Our target is a TonB C-terminal domain-containing protein from Myxococcota. The site we are looking at spans a patch of beta strands, a neighbouring loop and the start of a helix.

The target's sequence is: MPSPKIALALGVLLSALASADASRAAAQEDGGFDRSAASSALSSVDLAKCKNPKAARGEGHVLVRFAPSGSASEAVVDKGPMVGTPVAKCIAGQYKKAKVPAFKGQPVQVGKTFHFD

We begin with this helical minibinder of 65 residues: MSEEDLKELRDVIEQIVLIARMRGELPALIKDPEKWAEENGYIREAKKKFPQETIDKVAEEVLGE

Predicted structure:
């Protein structure tokens, strides 16, 4: 029996075969993606709902991927003392609410440094 | 082991996998998960709380096995 661990799951995730090949230029699409609108939308995100006494505080960084519809399709906190904690998941959820004007082409990924008190 | 502890572990691993995917580093994570995680400062805390077998099982579930 092959190990059921990472190796088998490797094949399944990488069997999203087409996605690795198809998404080569995600950050390069300029079919109307408004970087200023994205910066403003991300700066307007309110993190107050994620505050609690036990949450790690400090500077963090979030990655946000916008679908061509203008909605954020994925977000994750990838740096900071809160990475991997429930508060980071809450923060990422707030950033998933950001919207930009619709654009053409592939999804566009942006990053944002934030402070969390 | 409590259900709350396992949920916490799954949430951590899900976040780590998503980070690797959004950074385009998922092949590197899959090739050598401990190396990738160590280079990025993740996972050491989970090893203190959970047996490696439990960590491996949850990682398998997150990766779609």
């Amino acid at each position: 029996m092959p190990s059921p661990k990472i190796a088998l799951a490797l094949g399944v995730l990488l069997s999203a075969l087409a996605s690795a090949d198809a998404s080569r230029a995600a950050a390069q699409e300029d079919g109307g993606f408004d970087r200023s609108a994205a910066s403003s939308a991300l700066s307007s995100v309110d993190l107050a709902k994620c505050k609690n006494p036990k949450a790690a505080r400090g500077e963090g960084h979030v990655l946000v991927r916008f679908a061509p519809s203008g909605s954020a399709s994925e977000a994750v906190v990838d740096k900071g003392p809160m990475v991997g904690t429930p508060v980071a998941k809450c923060i990422a959820g707030q950033y998933k609410k950001a919207k930009v004007p619709a654009f053409k082409g592939q999804p566009v990924q942006v990053g944002k440094t934030f402070h969390f008190d | 082991m409590s259900e709350e502890d396992l949920k916490e572990l799954r949430d951590v691993i899900e976040q780590i996998v998503l980070i690797a995917r959004m950074r385009g580093e998922l092949p590197a994570l899959i090739k050598d998960p401990e190396k990738w995680a160590e280079e990025n400062g993740y996972i050491r805390e989970a090893k203190k709380k959970f047996p490696q077998e439990t960590i491996d099982k949850v990682a398998e579930e997150v990766l779609g096995e």

Every structure and binding outcome here comes from prediction, and none was measured.

The binder's first helix lies across the site. Its Asp11 forms a salt bridge with the target's Lys89, and its Gln15 hydrogen-bonds to the target's loop. Further along, binder residues Leu18, Ile19 and Met22 cover the target's Val76, while Arg21 and Arg23 pair with the target's Glu74 and Asp78. Each variant edits the best design so far and is compared with it.

We start by changing Tyr42 to Ala and Gly64 to Ser. The tyrosine rests on the target's Val83 and hydrogen-bonds to the backbone of its Asp78, while the glycine has no lasting contact. In silico, these edits should raise affinity, and we keep both. The binder shifts, bringing Ala42 against the target's Gly84, with Ser64 still off the interface. A small side chain may let the binder settle closer to the loop, though we cannot separate the two edits.

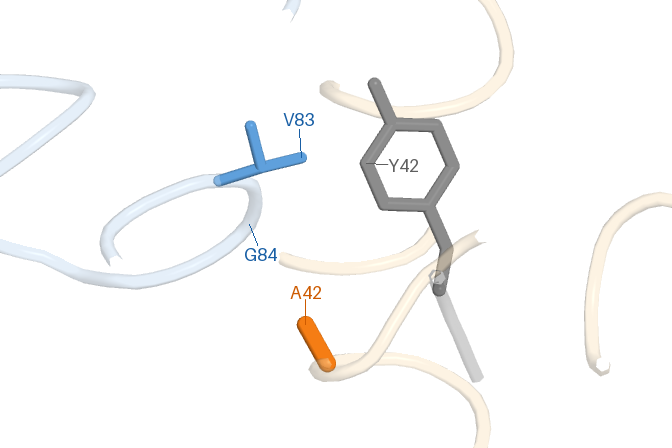
Tyr42 to Ala near the target's Val83 and Gly84, with the old side chain gray, the new one orange and target residues blue. In every panel, a dashed line is a polar contact in that particular model; the text goes by what most predictions agree on, which may be fewer bonds.

Next come Val12 to Thr and Glu14 to Arg. Val12 only grazes the target's Gly84, and Glu14 makes no steady contact. What this pair does to predicted binding is strengthen it, so both are carried forward. Thr12 sits against Gly84 and hydrogen-bonds to its backbone, while Arg14 stays clear. The binder's Glu8 also meets the target's Pro86, and its Asp11 and Gln15 lean on the target's Lys89. Threonine is shaped like valine but carries a hydroxyl, which plausibly suits the exposed backbone around a glycine, although Arg14 may contribute too.

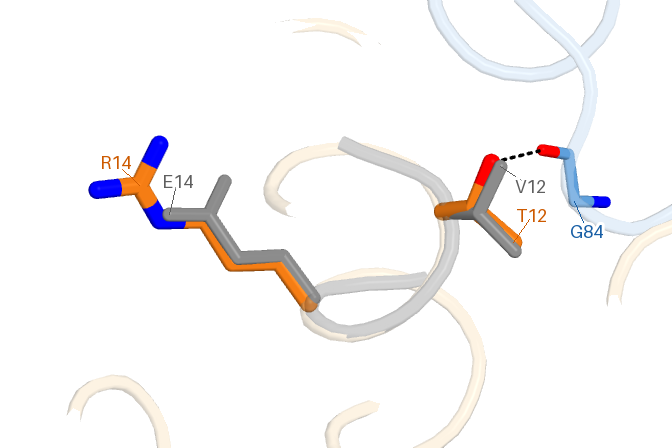
Val12 to Thr and Glu14 to Arg, with the target's Gly84.

Now we take Asp56 to Gln and Glu60 to Ala, both in the binder's last helix and neither in regular contact with the target. With these in place, predicted binding falls. The new residues also stay off the interface, yet the binder's Glu8 and Ala42 lose their contacts. Any effect of removing these negative charges seems indirect.

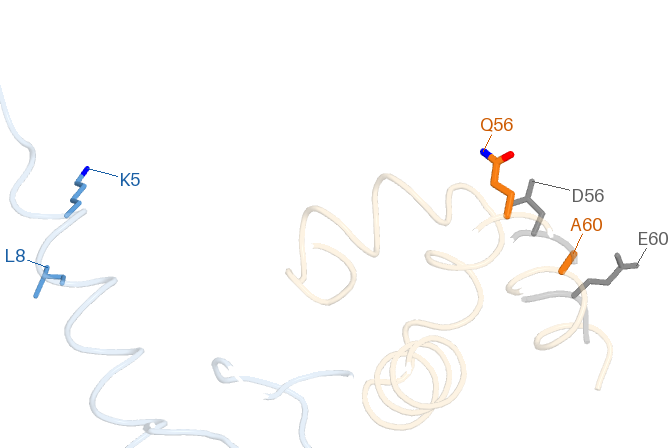
Asp56 to Gln and Glu60 to Ala, with the target's Lys5 and Leu8.

The next variant changes Arg21 to Asn and the binder's Leu63 to Val. By now Arg21 merely brushes the target's Arg65, and Leu63 has no steady partner. Modelled binding is weaker than for the best design so far. Asn21 brushes the same arginine, and Val63 stays clear. The binder's Leu18 gains the target's Glu74, but packing against the target's Lys89 loosens and Ala42 leaves the loop, which may outweigh that gain.

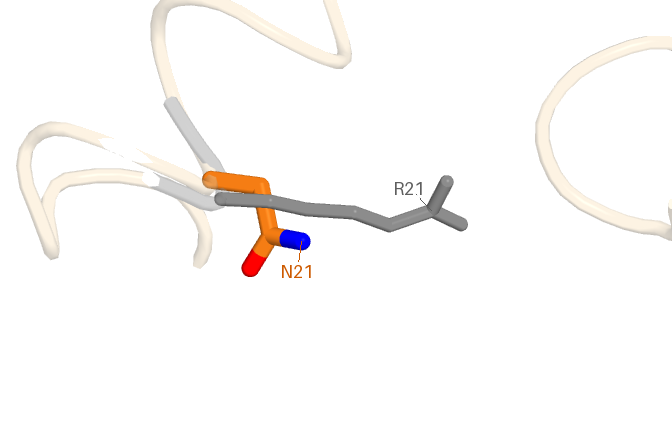
Arg21 to Asn, with no target residue close enough to draw.

We also try Arg21 to Gln, with Glu60 to Asp. Again we start from a glancing contact with the target's Arg65 and none at position 60. This variant is predicted to engage the target far less strongly. Gln21 keeps the glancing contact, Asp60 adds none, and Ala42 comes off the loop. That hardly explains so large a drop, but neither replacement of Arg21 suggests that its positive neighbour was a problem.

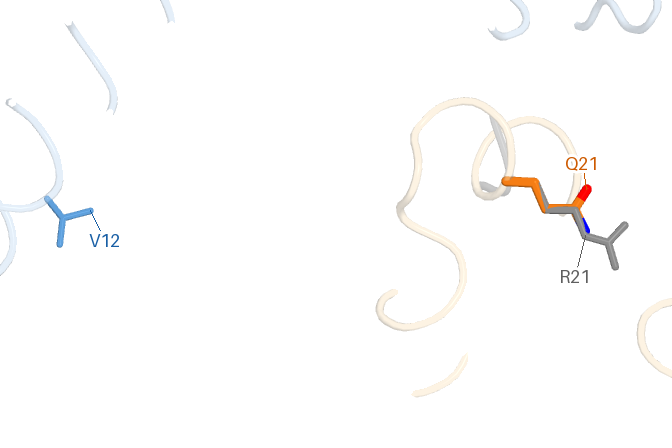
Arg21 to Gln, with the target's Val12.

Consider Thr12 to Gln and Gln15 to Met. Both old residues hydrogen-bond to the target's backbone, Thr12 at Gly84 and Gln15 at Gly84 and Thr85. After these edits, computed affinity is much lower. Gln12 hardly reaches Gly84, and Met15 lies against it without the hydrogen bonds. The binder's Glu8, Asp11 and Ala42 lose packing too. Methionine has roughly glutamine's length but lacks its amide, so this loop probably needs well-placed polar groups as well as cover.

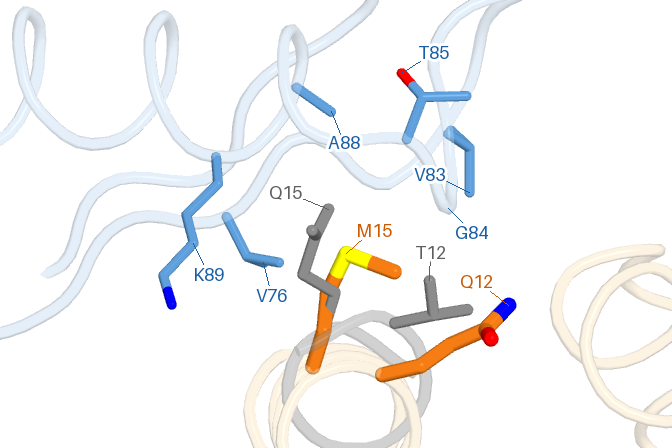
Thr12 to Gln and Gln15 to Met, with the target's Val76, Val83, Gly84, Thr85, Ala88 and Lys89.

We turn to Met1 to Gln, Glu53 to Lys and Val58 to Ile. The first is at the binder's tip, the others are in its last helix, and none holds a contact with the target. In silico, the trio should raise affinity, and we keep all three. The new residues make no steady contacts either. Altered surface charge or packing within the binder could matter, but the interface gives no explanation.

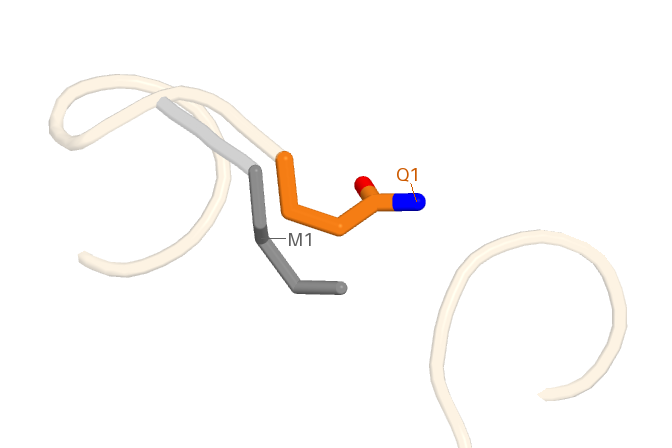
Met1 to Gln, with no target residue near enough to show.

Next we change Trp36 to Tyr and Ala42 to Tyr. Trp36 is off the interface, and Ala42 rests on the target's Gly84. What these edits do to predicted binding is weaken it. Tyr36 stays clear, Tyr42 lies on the target's Val83 instead, and the binder's Gln15 stops packing against the target's Lys89. The ring may be too bulky for a close fit at the loop.

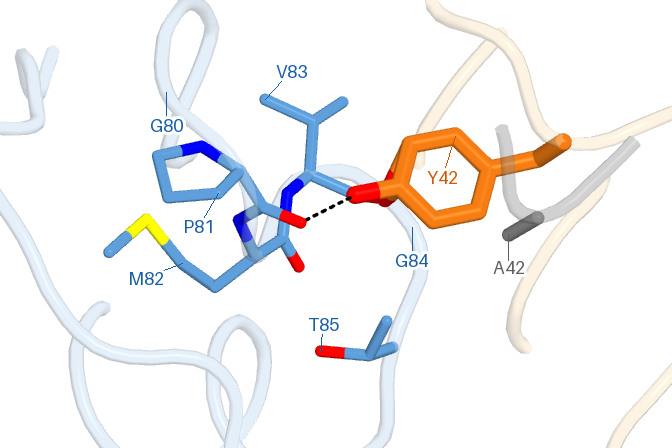
Ala42 to Tyr beside the target's Gly80 through Thr85.

Now Ala42 to Tyr comes with Asn40 to Arg. The alanine touches the target's Gly84, and Asn40, in a binder loop, skims the target's Val83. With both in place, modelled binding falls. The binder shifts, and Tyr42 regains its original contacts with the target's Val83 and Asp78 backbone. Arg40 finds no partner, and the binder's Arg23 ends up near the target's Lys79, where like charges may repel.

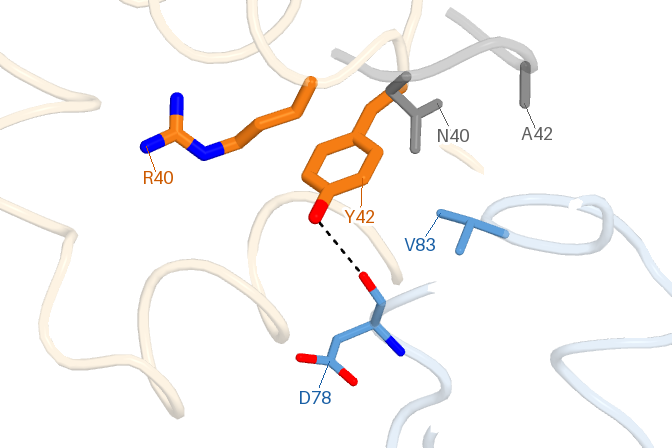
Ala42 to Tyr and Asn40 to Arg, with the target's Asp78 and Val83.

Then we pair Ala42 to Tyr with Glu34 to Tyr, replacing the alanine on the target's Gly84 and a glutamate outside the interface. Predicted binding is far weaker than for the best design so far. The binder moves again, with Tyr42 on the target's Val83 and bonded to its Asp78 backbone, while Tyr34 stays clear. That extra hydrogen bond apparently does not compensate, though the contacts leave the size of the loss unexplained.

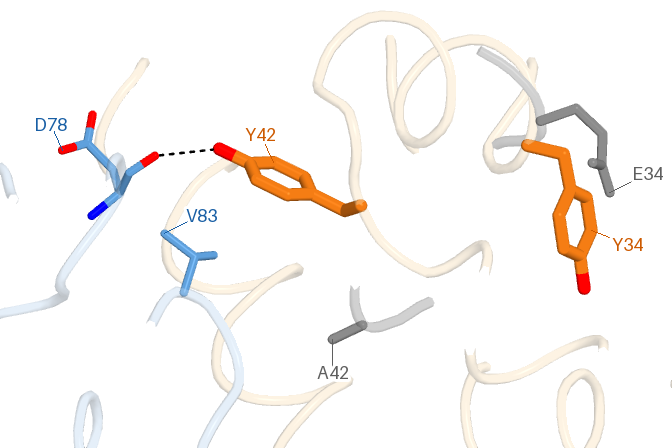
Ala42 to Tyr and Glu34 to Tyr, with the target's Asp78 and Val83.

Another variant combines Glu34 to Tyr with Ser64 to Ala, at positions without lasting target contacts. It is computed to engage the target less strongly. Neither new residue reaches the target, but the binder's Gln15 loses its packing on the target's Lys89, and Ala42 leaves the loop. We can only suspect a small change in how the helices sit.

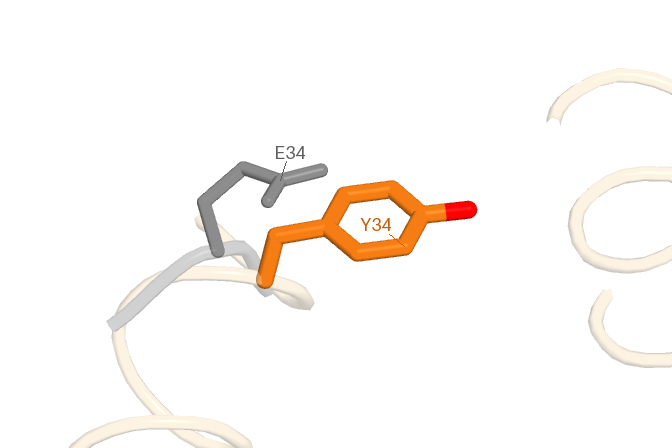
Glu34 to Tyr, with no target residue within drawing range.

Back on the first helix, we change Thr12 to Ile and Gln15 to Ser, replacing the residues that hydrogen-bond to the target's Gly84 and Thr85. After these edits, expected affinity is much lower. The binder shifts, leaving Ile12 just grazing Gly84 and Ser15 just grazing the target's Val76. The binder's Arg21 gains a salt bridge with the target's Glu74, but Asp11 and Ala42 lose packing. Isoleucine has no hydroxyl and serine is probably too short, so the loop's backbone loses these partners.

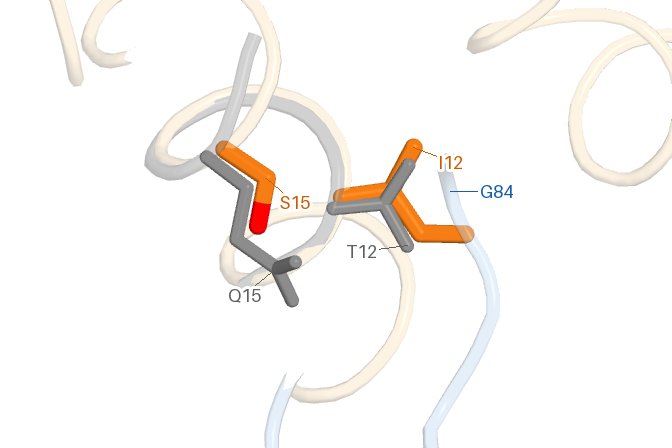
Thr12 to Ile and Gln15 to Ser, with the target's Gly84.

Next, Ala42 to Tyr is joined by Ser64 to Ala. Of the old residues, only Ala42 touches the target, at Gly84. In silico, this pair should lower affinity. Ala64 makes no contact, and the binder shifts as Tyr42 returns to the target's Val83 and Asp78. Tyrosine has now fared worse alongside several different edits, which points toward a preference for alanine without isolating it.

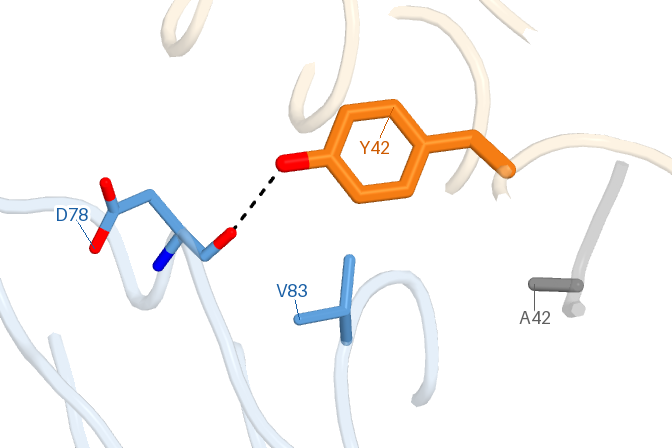
Ala42 to Tyr, with the target's Asp78 and Val83.

We move to Met22 to Lys and Ala42 to Val. Met22 nestles among the target's Leu63, Val64, Arg65, Glu74, Ala75, Val76 and Gln109, and its backbone hydrogen-bonds to Gln109. Ala42 sits on the target's Gly84. What these edits do to predicted binding is weaken it sharply. The binder can no longer be placed reliably, so we have no new contacts to read. Putting a charge into a largely nonpolar patch beside the target's Arg65 is a likely cost, and valine may also crowd the loop.

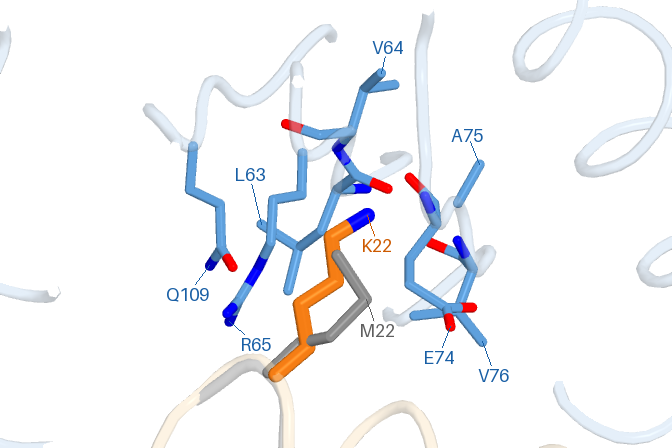
Met22 to Lys, laid onto the earlier design's pose, with the target's Leu63, Val64, Arg65, Glu74, Ala75, Val76 and Gln109.

Now take Gln15 to Tyr and Asn40 to Gly. Gln15 bonds to the target's Gly84 and Thr85 and leans on its Lys89, while Asn40 lightly touches its Val83. With these in place, computed binding falls steeply. In a shifted pose, Tyr15 meets the target's Val76, Val83, Gly84 and Ala88 and hydrogen-bonds to its Val77 backbone. Gly40 makes no contact. But the glutamine's hydrogen bonds are gone, as are the binder's Asp11 salt bridge and Glu8 contact. The ring seems to win its packing at the expense of the polar network.

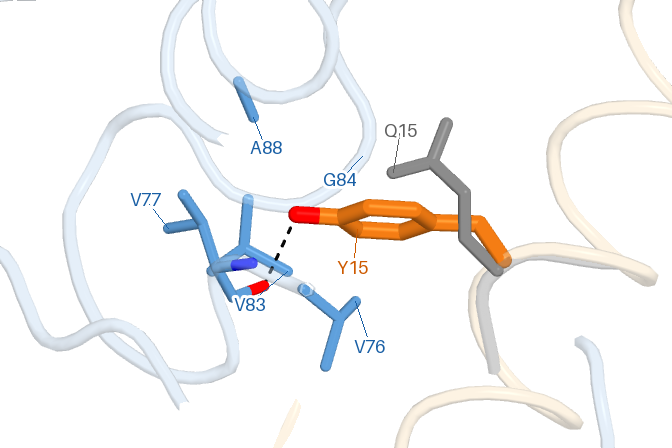
Gln15 to Tyr, with the target's Val76, Val77, Val83, Gly84 and Ala88.

We then combine Asn40 to Arg with Ser64 to Ala. Between them, the old residues make only that faint contact with the target's Val83. Modelled binding is weaker than for the best design so far. Neither replacement engages the target, and the binder's Arg23 again sits near the target's Lys79. This happens in both variants with Arg40, hinting at an indirect electrostatic cost.

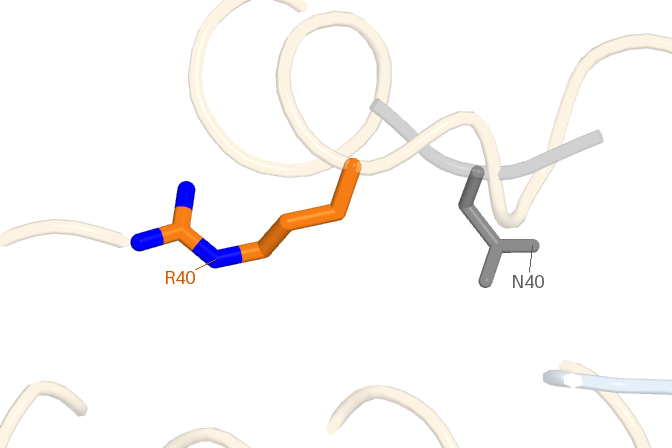
Asn40 to Arg, with no target residue close enough to appear.

Here we change Ile19 to Leu and Asn40 to Asp. Ile19 lies against the target's Val76 and Asp78, and Asn40 skims its Val83. This variant is predicted to engage the target far less strongly, and no dependable binding position emerges. Leucine branches differently and may fit the strand poorly, or Asp40 may be repelled by the target's Asp78. We cannot tell which.

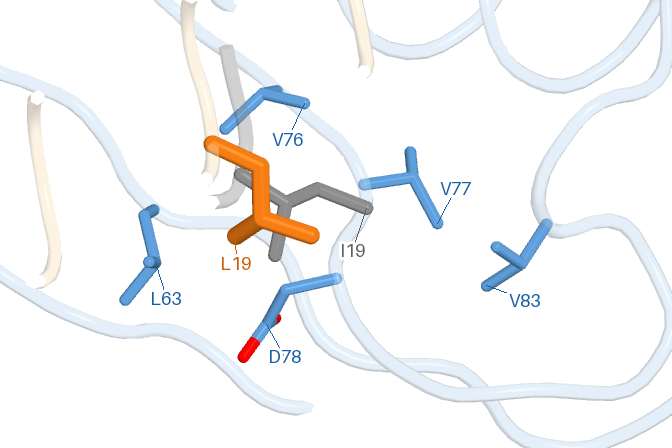
Ile19 to Leu, with the target's Leu63, Val76, Val77, Asp78 and Val83.

The best design overall carries Tyr42 to Ala, Gly64 to Ser, Val12 to Thr, Glu14 to Arg, Met1 to Gln, Glu53 to Lys and Val58 to Ile. It is predicted to bind far better than the starting design, with a confidently modelled interface.

Its sequence is: QSEEDLKELRDTIRQIVLIARMRGELPALIKDPEKWAEENGAIREAKKKFPQKTIDKIAEEVLSE

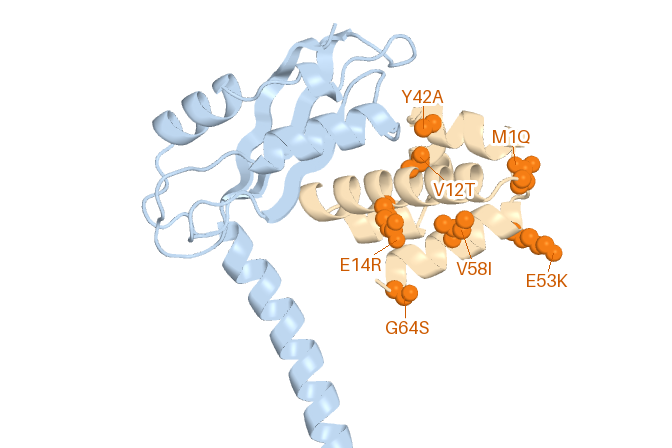
The final complex, with the target pale blue, the binder pale orange and side chains that differ from the start as orange spheres.

So what does this target want? The predictions favor a helix that offers nonpolar side chains to the strands and precise hydrogen bonds to the loop. On the binder, Leu18, Ile19 and Met22 cover the region around the target's Val76. A small hydroxyl-bearing side chain at position 12 and a glutamine at 15 satisfy the target's backbone at Gly84 and Thr85. Charge pairs flank them, with the binder's Asp11 meeting the target's Lys89 and its Arg23 meeting the target's Asp78. Binder position 42 appears best kept small.

The same predictions argue against giving up those loop hydrogen bonds, even for broader packing, and against bulk at binder position 42 or charge at 22. They also favor leaving the binder's Ile19, Arg21 and Asn40 alone. Since the edits always come in groups, each of these preferences remains an inference.